How does a binder grip a surface that is mostly greasy but edged with charge? The target is a PPOX class F420-dependent oxidoreductase from an Anaerolineales bacterium. The site combines a helical stretch rich in leucine and methionine with neighbouring strands and loops, and its lysine, arginine and glutamine side chains need water or a polar partner. The binder is a nanobody. All structures and outcomes here are computed, and none has been confirmed by experiment.

Target sequence: MVTLTDLGNEQFISLETFRKNGQGVKTPVWVVGEGDKVYVWTQRESWKVKRIRNNSQVRLAKSDQRGNTSGEWVSAQAHVLDTPEERAKMRQRLTQKYGLMARLFLLMGRLRGNSDGQVVIEISAE

Starting nanobody: QVQLQESGGGLVQAGGSLRLSCAASGRIDSNYALAWFRQTPGKEREFVAAISYSGEIILYADSVKGRLTISRGNAKNTVSLQMNVLKPDDTAVYYCAALYVTGDPIITYWGQGTQVTVSS

Numbering runs sequentially along each chain, without an antibody scheme. Every edit is made in the binder, and each mutant is built on and compared with the running best, initially the starting nanobody.

Problem: What does S54T+E56Y do in CDR2, where S54 has no steady partner and E56 rests against target L111?

Solution: Predicted affinity falls sharply, and the model cannot place the mutant with confidence. Trading an acid for a bulky ring may disturb the edge of the interface, but the threonine could also be responsible.

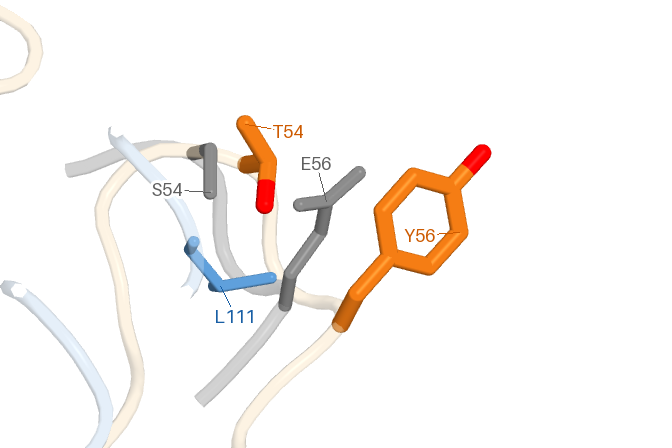
S54T+E56Y is shown near target L111, with old side chains in gray, new ones in orange and target residues in blue. Dashes in these pictures mark polar contacts in a single prediction; the text follows the consensus of the predictions, so the two can differ.

Problem: Binder I57 in CDR2 lies against target L107, M108 and L111, while T108 in CDR3 makes a backbone hydrogen bond to target Q65. How does I57T+T108S fare?

Solution: It underperforms badly in silico, with no reliable pose. Serine keeps the backbone that forms the bond, so suspicion leans toward the smaller, polar threonine facing a greasy helix.

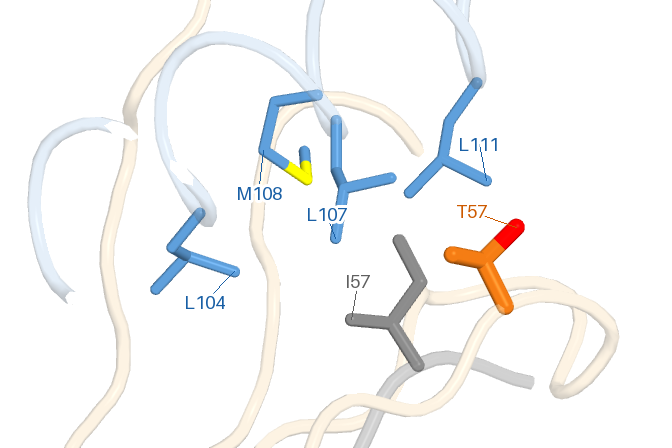
I57T is shown with target L104, L107, M108 and L111.

Problem: Y32 in CDR1 grazes target M108, and G103 in CDR3 grazes target F105. What follows from Y32L+G103Y?

Solution: The mutant is far less likely to bind, by the model, and its placement is uncertain. A ring may not fit where glycine sat, or the lost tyrosine may have supported CDR1.

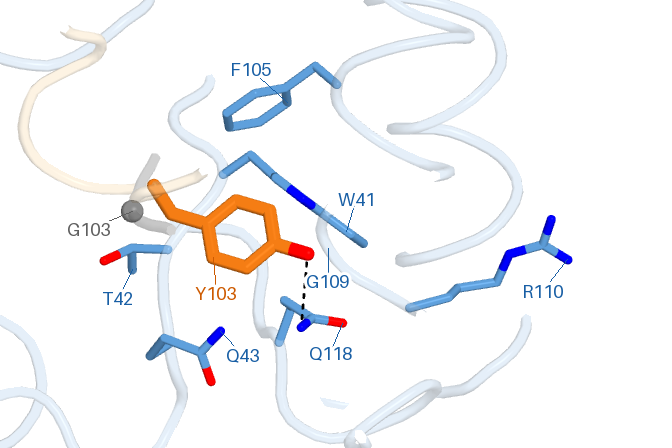
G103Y is shown among target residues including W41, T42, Q43 and F105.

Problem: What about L59F+T108Y, which replaces the CDR2 leucine lying on target R103 and L104 and the threonine whose backbone bonds to target Q65?

Solution: Predicted affinity decreases steeply, and no trustworthy complex emerges. Either new ring could crowd its surroundings, and the pair does not tell us which.

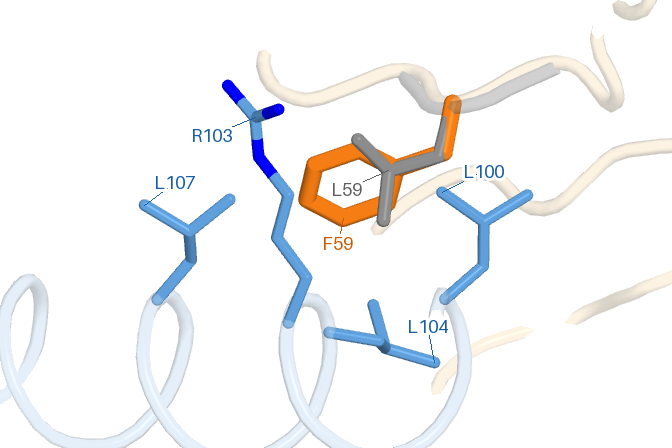
L59F, laid onto the earlier design's pose, is shown with target L100, R103, L104 and L107.

Problem: In CDR3, T102 brushes target Q43 and R112, and I107 leans on target Q65. Where does T102E+I107Y lead?

Solution: The pair is predicted to diminish binding greatly. Binder E102 forms a salt bridge with target R112, but Y107 only skims Q65. Elsewhere, binder F47 loses target M101, L59 loses R103 and V101 loses F105. The new charge pair apparently cannot make up for looser packing.

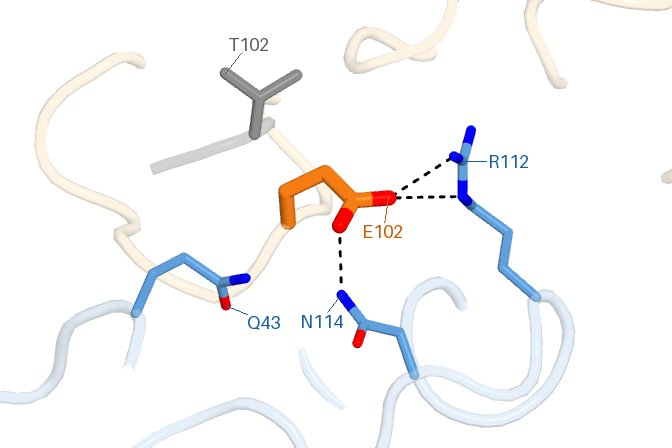
T102E is shown with target Q43, R112 and N114.

Problem: Binder G103 lightly touches target F105, and I106 in CDR3 nestles against target W30, M101 and F105. What happens with G103D+I106M?

Solution: Predicted affinity rises, and this mutant becomes the running best. M106 keeps the isoleucine's partners, while D103 has no steady contact. Binder A33 gains target M108, and P105 gains target P28. Flexible methionine may settle better against the aromatic rings, or aspartate may reshape the loop; neither edit is tested alone.

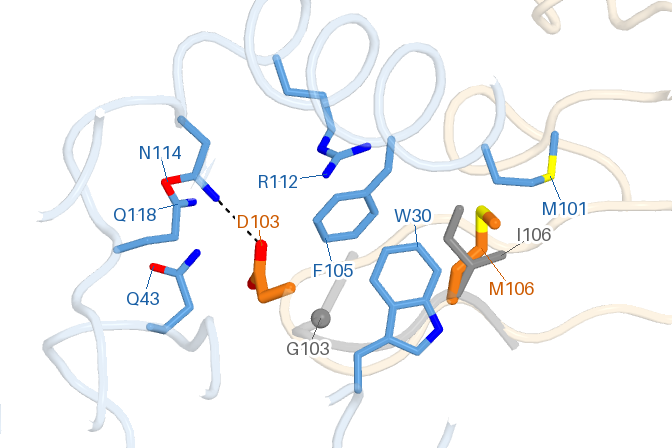
G103D+I106M is shown among target residues including W30, Q43, M101 and F105.

Problem: Now take I57M alone, at the isoleucine that meets target L107, M108 and L111. How does methionine compare here?

Solution: It underperforms by a wide margin in silico, leaving no dependable pose. Methionine is hydrophobic too, so greasiness seems insufficient. Together with the earlier threonine, this suggests a need for isoleucine's particular branched, nonpolar shape.

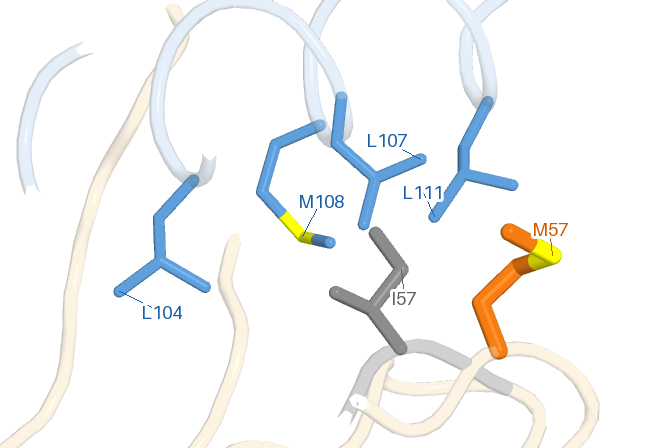
I57M is shown with target L104, L107, M108 and L111.

Problem: A50 in CDR2 just reaches target L104, and L59 lies on target R103 and L104. What comes of A50N+L59F?

Solution: Predicted affinity falls a long way, and the model finds no convincing arrangement. Both mutants carrying L59F fare poorly, hinting that the ring fits badly. Still, it is never isolated, and a polar asparagine beside the target's leucine could also be costly.

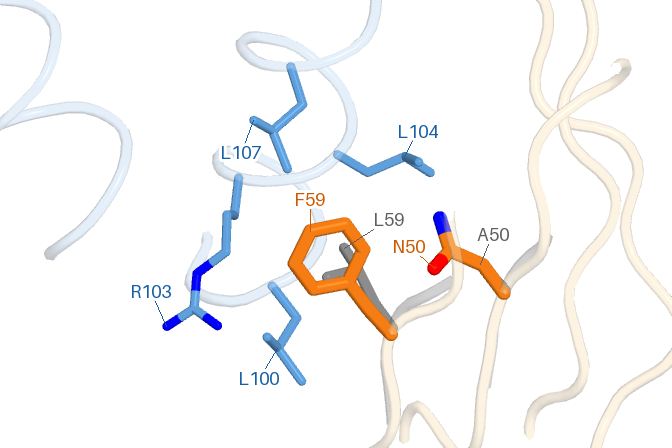
A50N+L59F, laid onto the earlier design's pose, is shown with target L100, R103, L104 and L107.

Problem: Binder P105 in CDR3 sits against target F12, P28 and V29. What is the effect of P105F?

Solution: This single edit is predicted to boost binding and joins the running best. The phenylalanine touches target F12, P28 and W30, and its broad ring probably covers this aromatic patch more fully. Binder N31 gains a hydrogen bond to target R112, S52 meets M108, and the D103 backbone bonds to Q43, although framework F47 loses target M101.

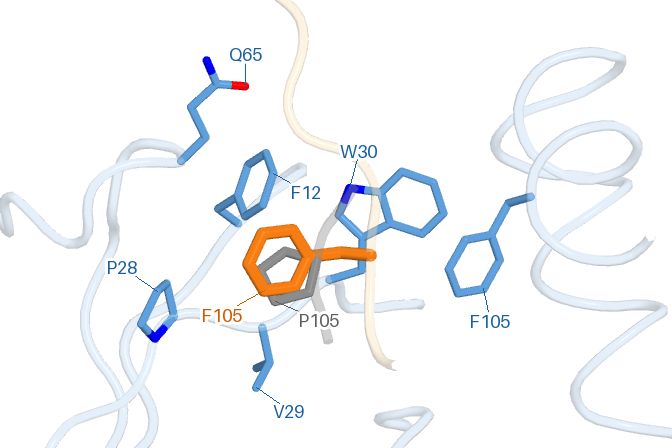
P105F is shown with target F12, P28, V29, W30, Q65 and F105.

Problem: Y53 in CDR2 has no steady contact with the target. What does Y53W change?

Solution: Predicted affinity stays about level, so the running best keeps its tyrosine. Tryptophan finds no partner either, and its extra surface presumably goes unused.

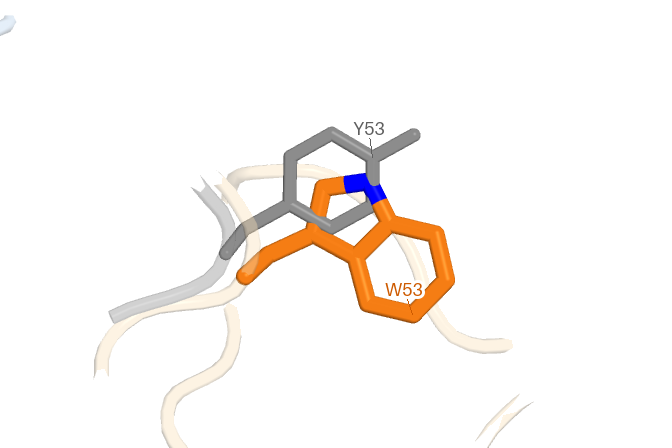
Y53W is shown with no target residue close enough to draw.

Problem: Binder E56 now only grazes target L111. V101 in CDR3 contacts target F105 and M108, and its backbone hydrogen bonds to R112. How does E56F+V101I do?

Solution: The mutant is less likely to bind, by the model. F56 has no steady partner, and I101 keeps F105 and M108 but lacks the backbone bond. The bonds from binder N31 to target R112 and from D103 to Q43 also disappear. Those losses or an exposed ring could be the cost.

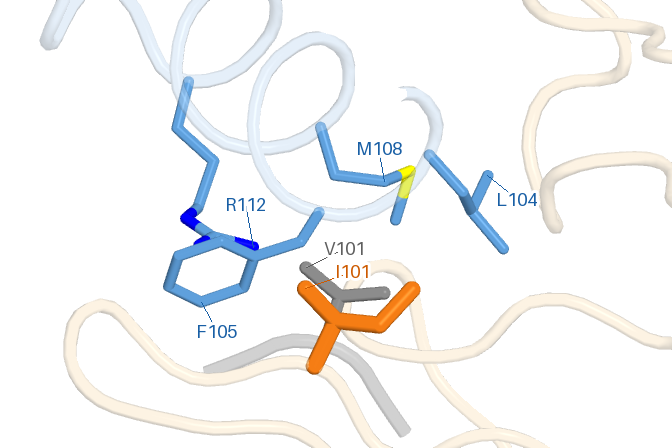
V101I is shown with target L104, F105, M108 and R112.

Problem: Consider Y100R+V101I. Binder Y100 in CDR3 has no steady partner, while V101 touches target F105 and M108 and bonds to R112. What results?

Solution: Predicted affinity increases, and both edits enter the running best. R100 makes no steady contact, while I101 lies against target F105, M108 and R112. Binder D104 gains target V29 and binder F105 gains Q65, though S52 loses M108.

The same hydrogen bonds vanish as with E56F+V101I, so their loss alone probably does not explain that result, and F56 becomes the likelier cause. Here, fuller packing or an indirect effect of the arginine may account for the gain.

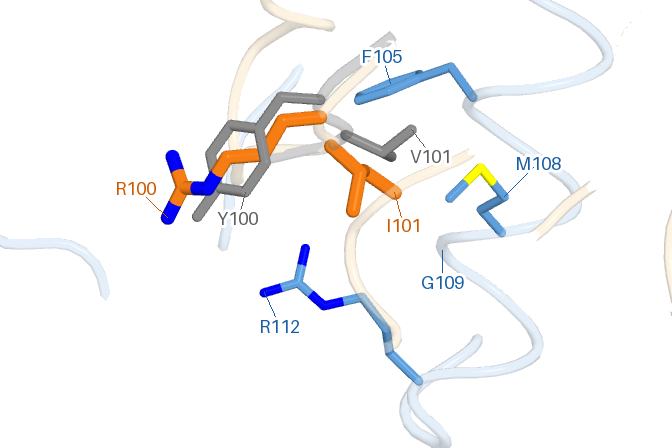
Y100R+V101I is shown with target F105, M108, G109 and R112.

Problem: Binder A50 and E56 make glancing contact with target L104 and L111, respectively. What does A50P+E56M bring?

Solution: It underperforms in silico. Neither new residue holds a steady contact. Binder A33 loses target L104 and M108, and I57 loses L107, while framework F37 gains L100 and L104 and Q1 bonds to target R66. The binder seems to shift on the helix, perhaps because proline distorts its strand, though the methionine may contribute.

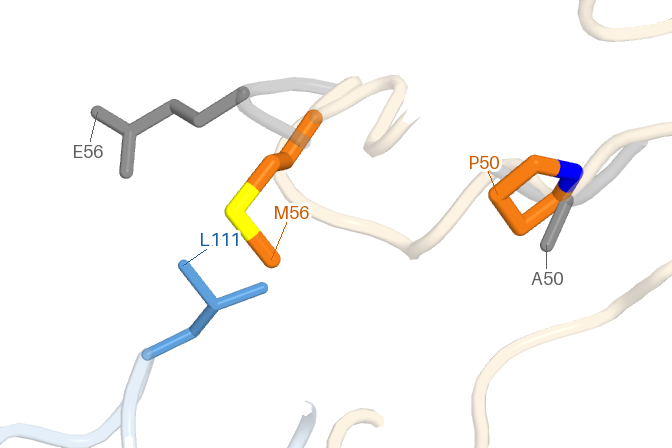
A50P+E56M is shown near target L111, with the old binder laid onto the new pose.

Problem: E56D shortens the acid that skims target L111. Does the length matter?

Solution: Predicted affinity is essentially unchanged, and the running best keeps E56. Aspartate has no steady contact, so touching L111 from here appears dispensable. The tyrosine, phenylalanine and methionine mutants all do worse, which fits a preference for an acid, though each carries a second edit.

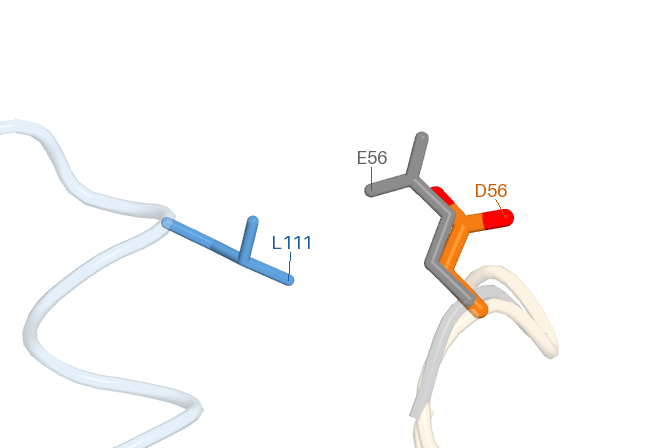
E56D is shown near target L111.

Problem: In CDR3, L99 rests on target M101, and I107 now only brushes target Q65. What should we expect from L99R+I107Q?

Solution: These edits are predicted to diminish binding severely. R99 still meets target M101, Q107 still brushes Q65, and D103 gains a salt bridge with target R112, but binder M106 loses M101. A charge beside that hydrophobic methionine is a plausible cause. However, both mutants that replace I107 do poorly, so that residue may matter too.

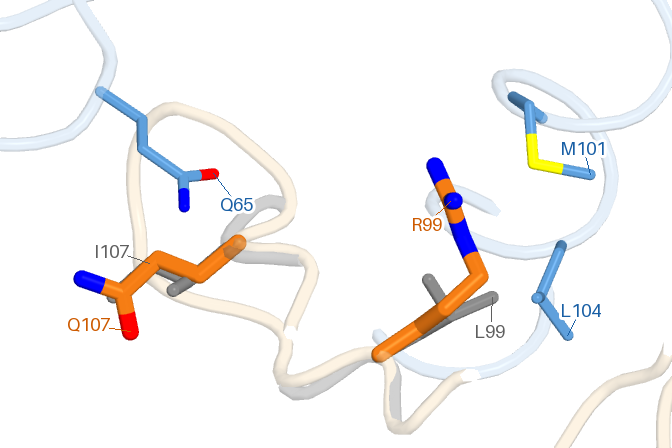
L99R+I107Q is shown with target Q65, M101 and L104.

Problem: Binder D104 in CDR3 touches target V29, hydrogen bonds to T42 and forms a salt bridge with K48. How does D104F compare?

Solution: Predicted affinity decreases. The ring contacts target T27, V29, T42 and K48, and binder D103 pairs with target R112. Phenylalanine can neither accept the hydrogen bond nor balance the lysine's charge, which likely outweighs the added packing.

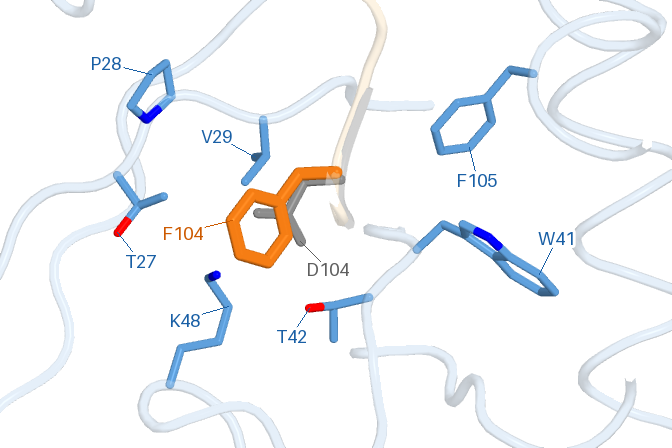
D104F is shown among target residues including T27, V29, T42 and K48.

Problem: N31 in CDR1 lightly contacts target M108 and R112. What does N31D do?

Solution: The mutant performs about the same in silico and is not carried forward. D31 does form a salt bridge with target R112, but the attraction may only repay the cost of drawing both charges away from water.

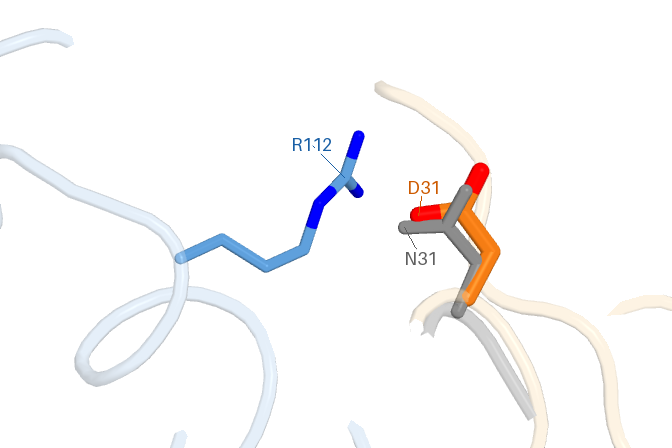
N31D is shown with target R112.

Problem: Binder F105 lies against target F12, P28, W30 and Q65. What happens with F105P, which restores the starting residue?

Solution: Predicted affinity falls markedly. Proline keeps target F12 and W30 but loses P28 and Q65, and binder I101 no longer presses against target R112. This supports the inference that the large ring both fills the patch and helps position the loop.

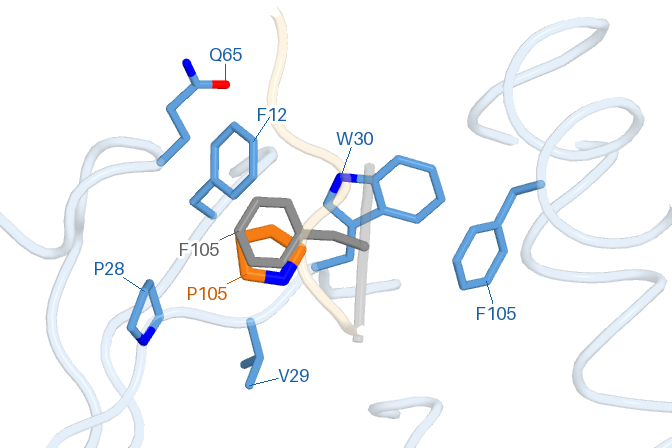
F105P is shown with target F12, P28, V29, W30, Q65 and F105.

The best design overall carries Y100R+V101I+G103D+P105F+I106M, all in CDR3. It far outperforms the starting nanobody in silico, and its interface is modelled with confidence.

Final nanobody: QVQLQESGGGLVQAGGSLRLSCAASGRIDSNYALAWFRQTPGKEREFVAAISYSGEIILYADSVKGRLTISRGNAKNTVSLQMNVLKPDDTAVYYCAALRITDDFMITYWGQGTQVTVSS

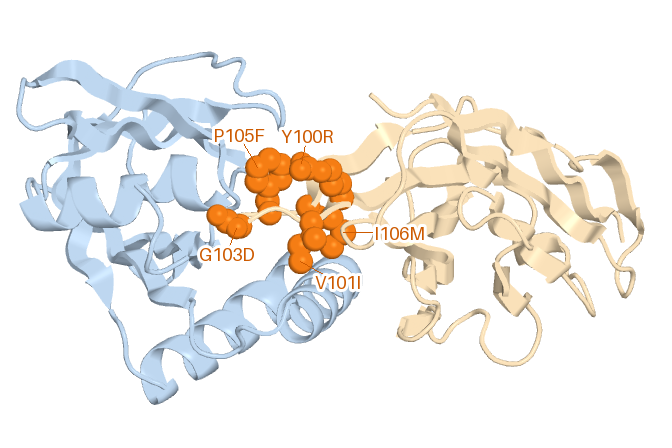
The whole final complex is shown with the target in pale blue, the binder in pale orange and the side chains that differ from the start as orange spheres.

What, then, does this target want? Along its helical stretch from L100 to R112, the predictions favor well-fitted hydrophobic side chains, supplied by binder A33, F47, I57, L59, L99 and I101. Isoleucine at 57 has the most direct support. Over target F12, P28 and W30, they favor an aromatic ring at binder position 105, with a nonpolar chain such as methionine at 106 reaching target W30, M101 and F105. Among the polar contacts, they favor aspartate at binder 104 facing target T42 and K48, and the T108 backbone retains its bond to target Q65.

The predictions argue against methionine at binder 57, proline at 105 and phenylalanine at 104. Less certainly, because the edits come in pairs, they disfavor polar side chains at 50, 57 and 99, proline at 50, rings at 56, 59 and 103, and replacing I107 or T108. A salt bridge to target R112 never accompanies a predicted gain, so the model favors preserving the hydrophobic fit and the pairing with K48 over adding that charge pair.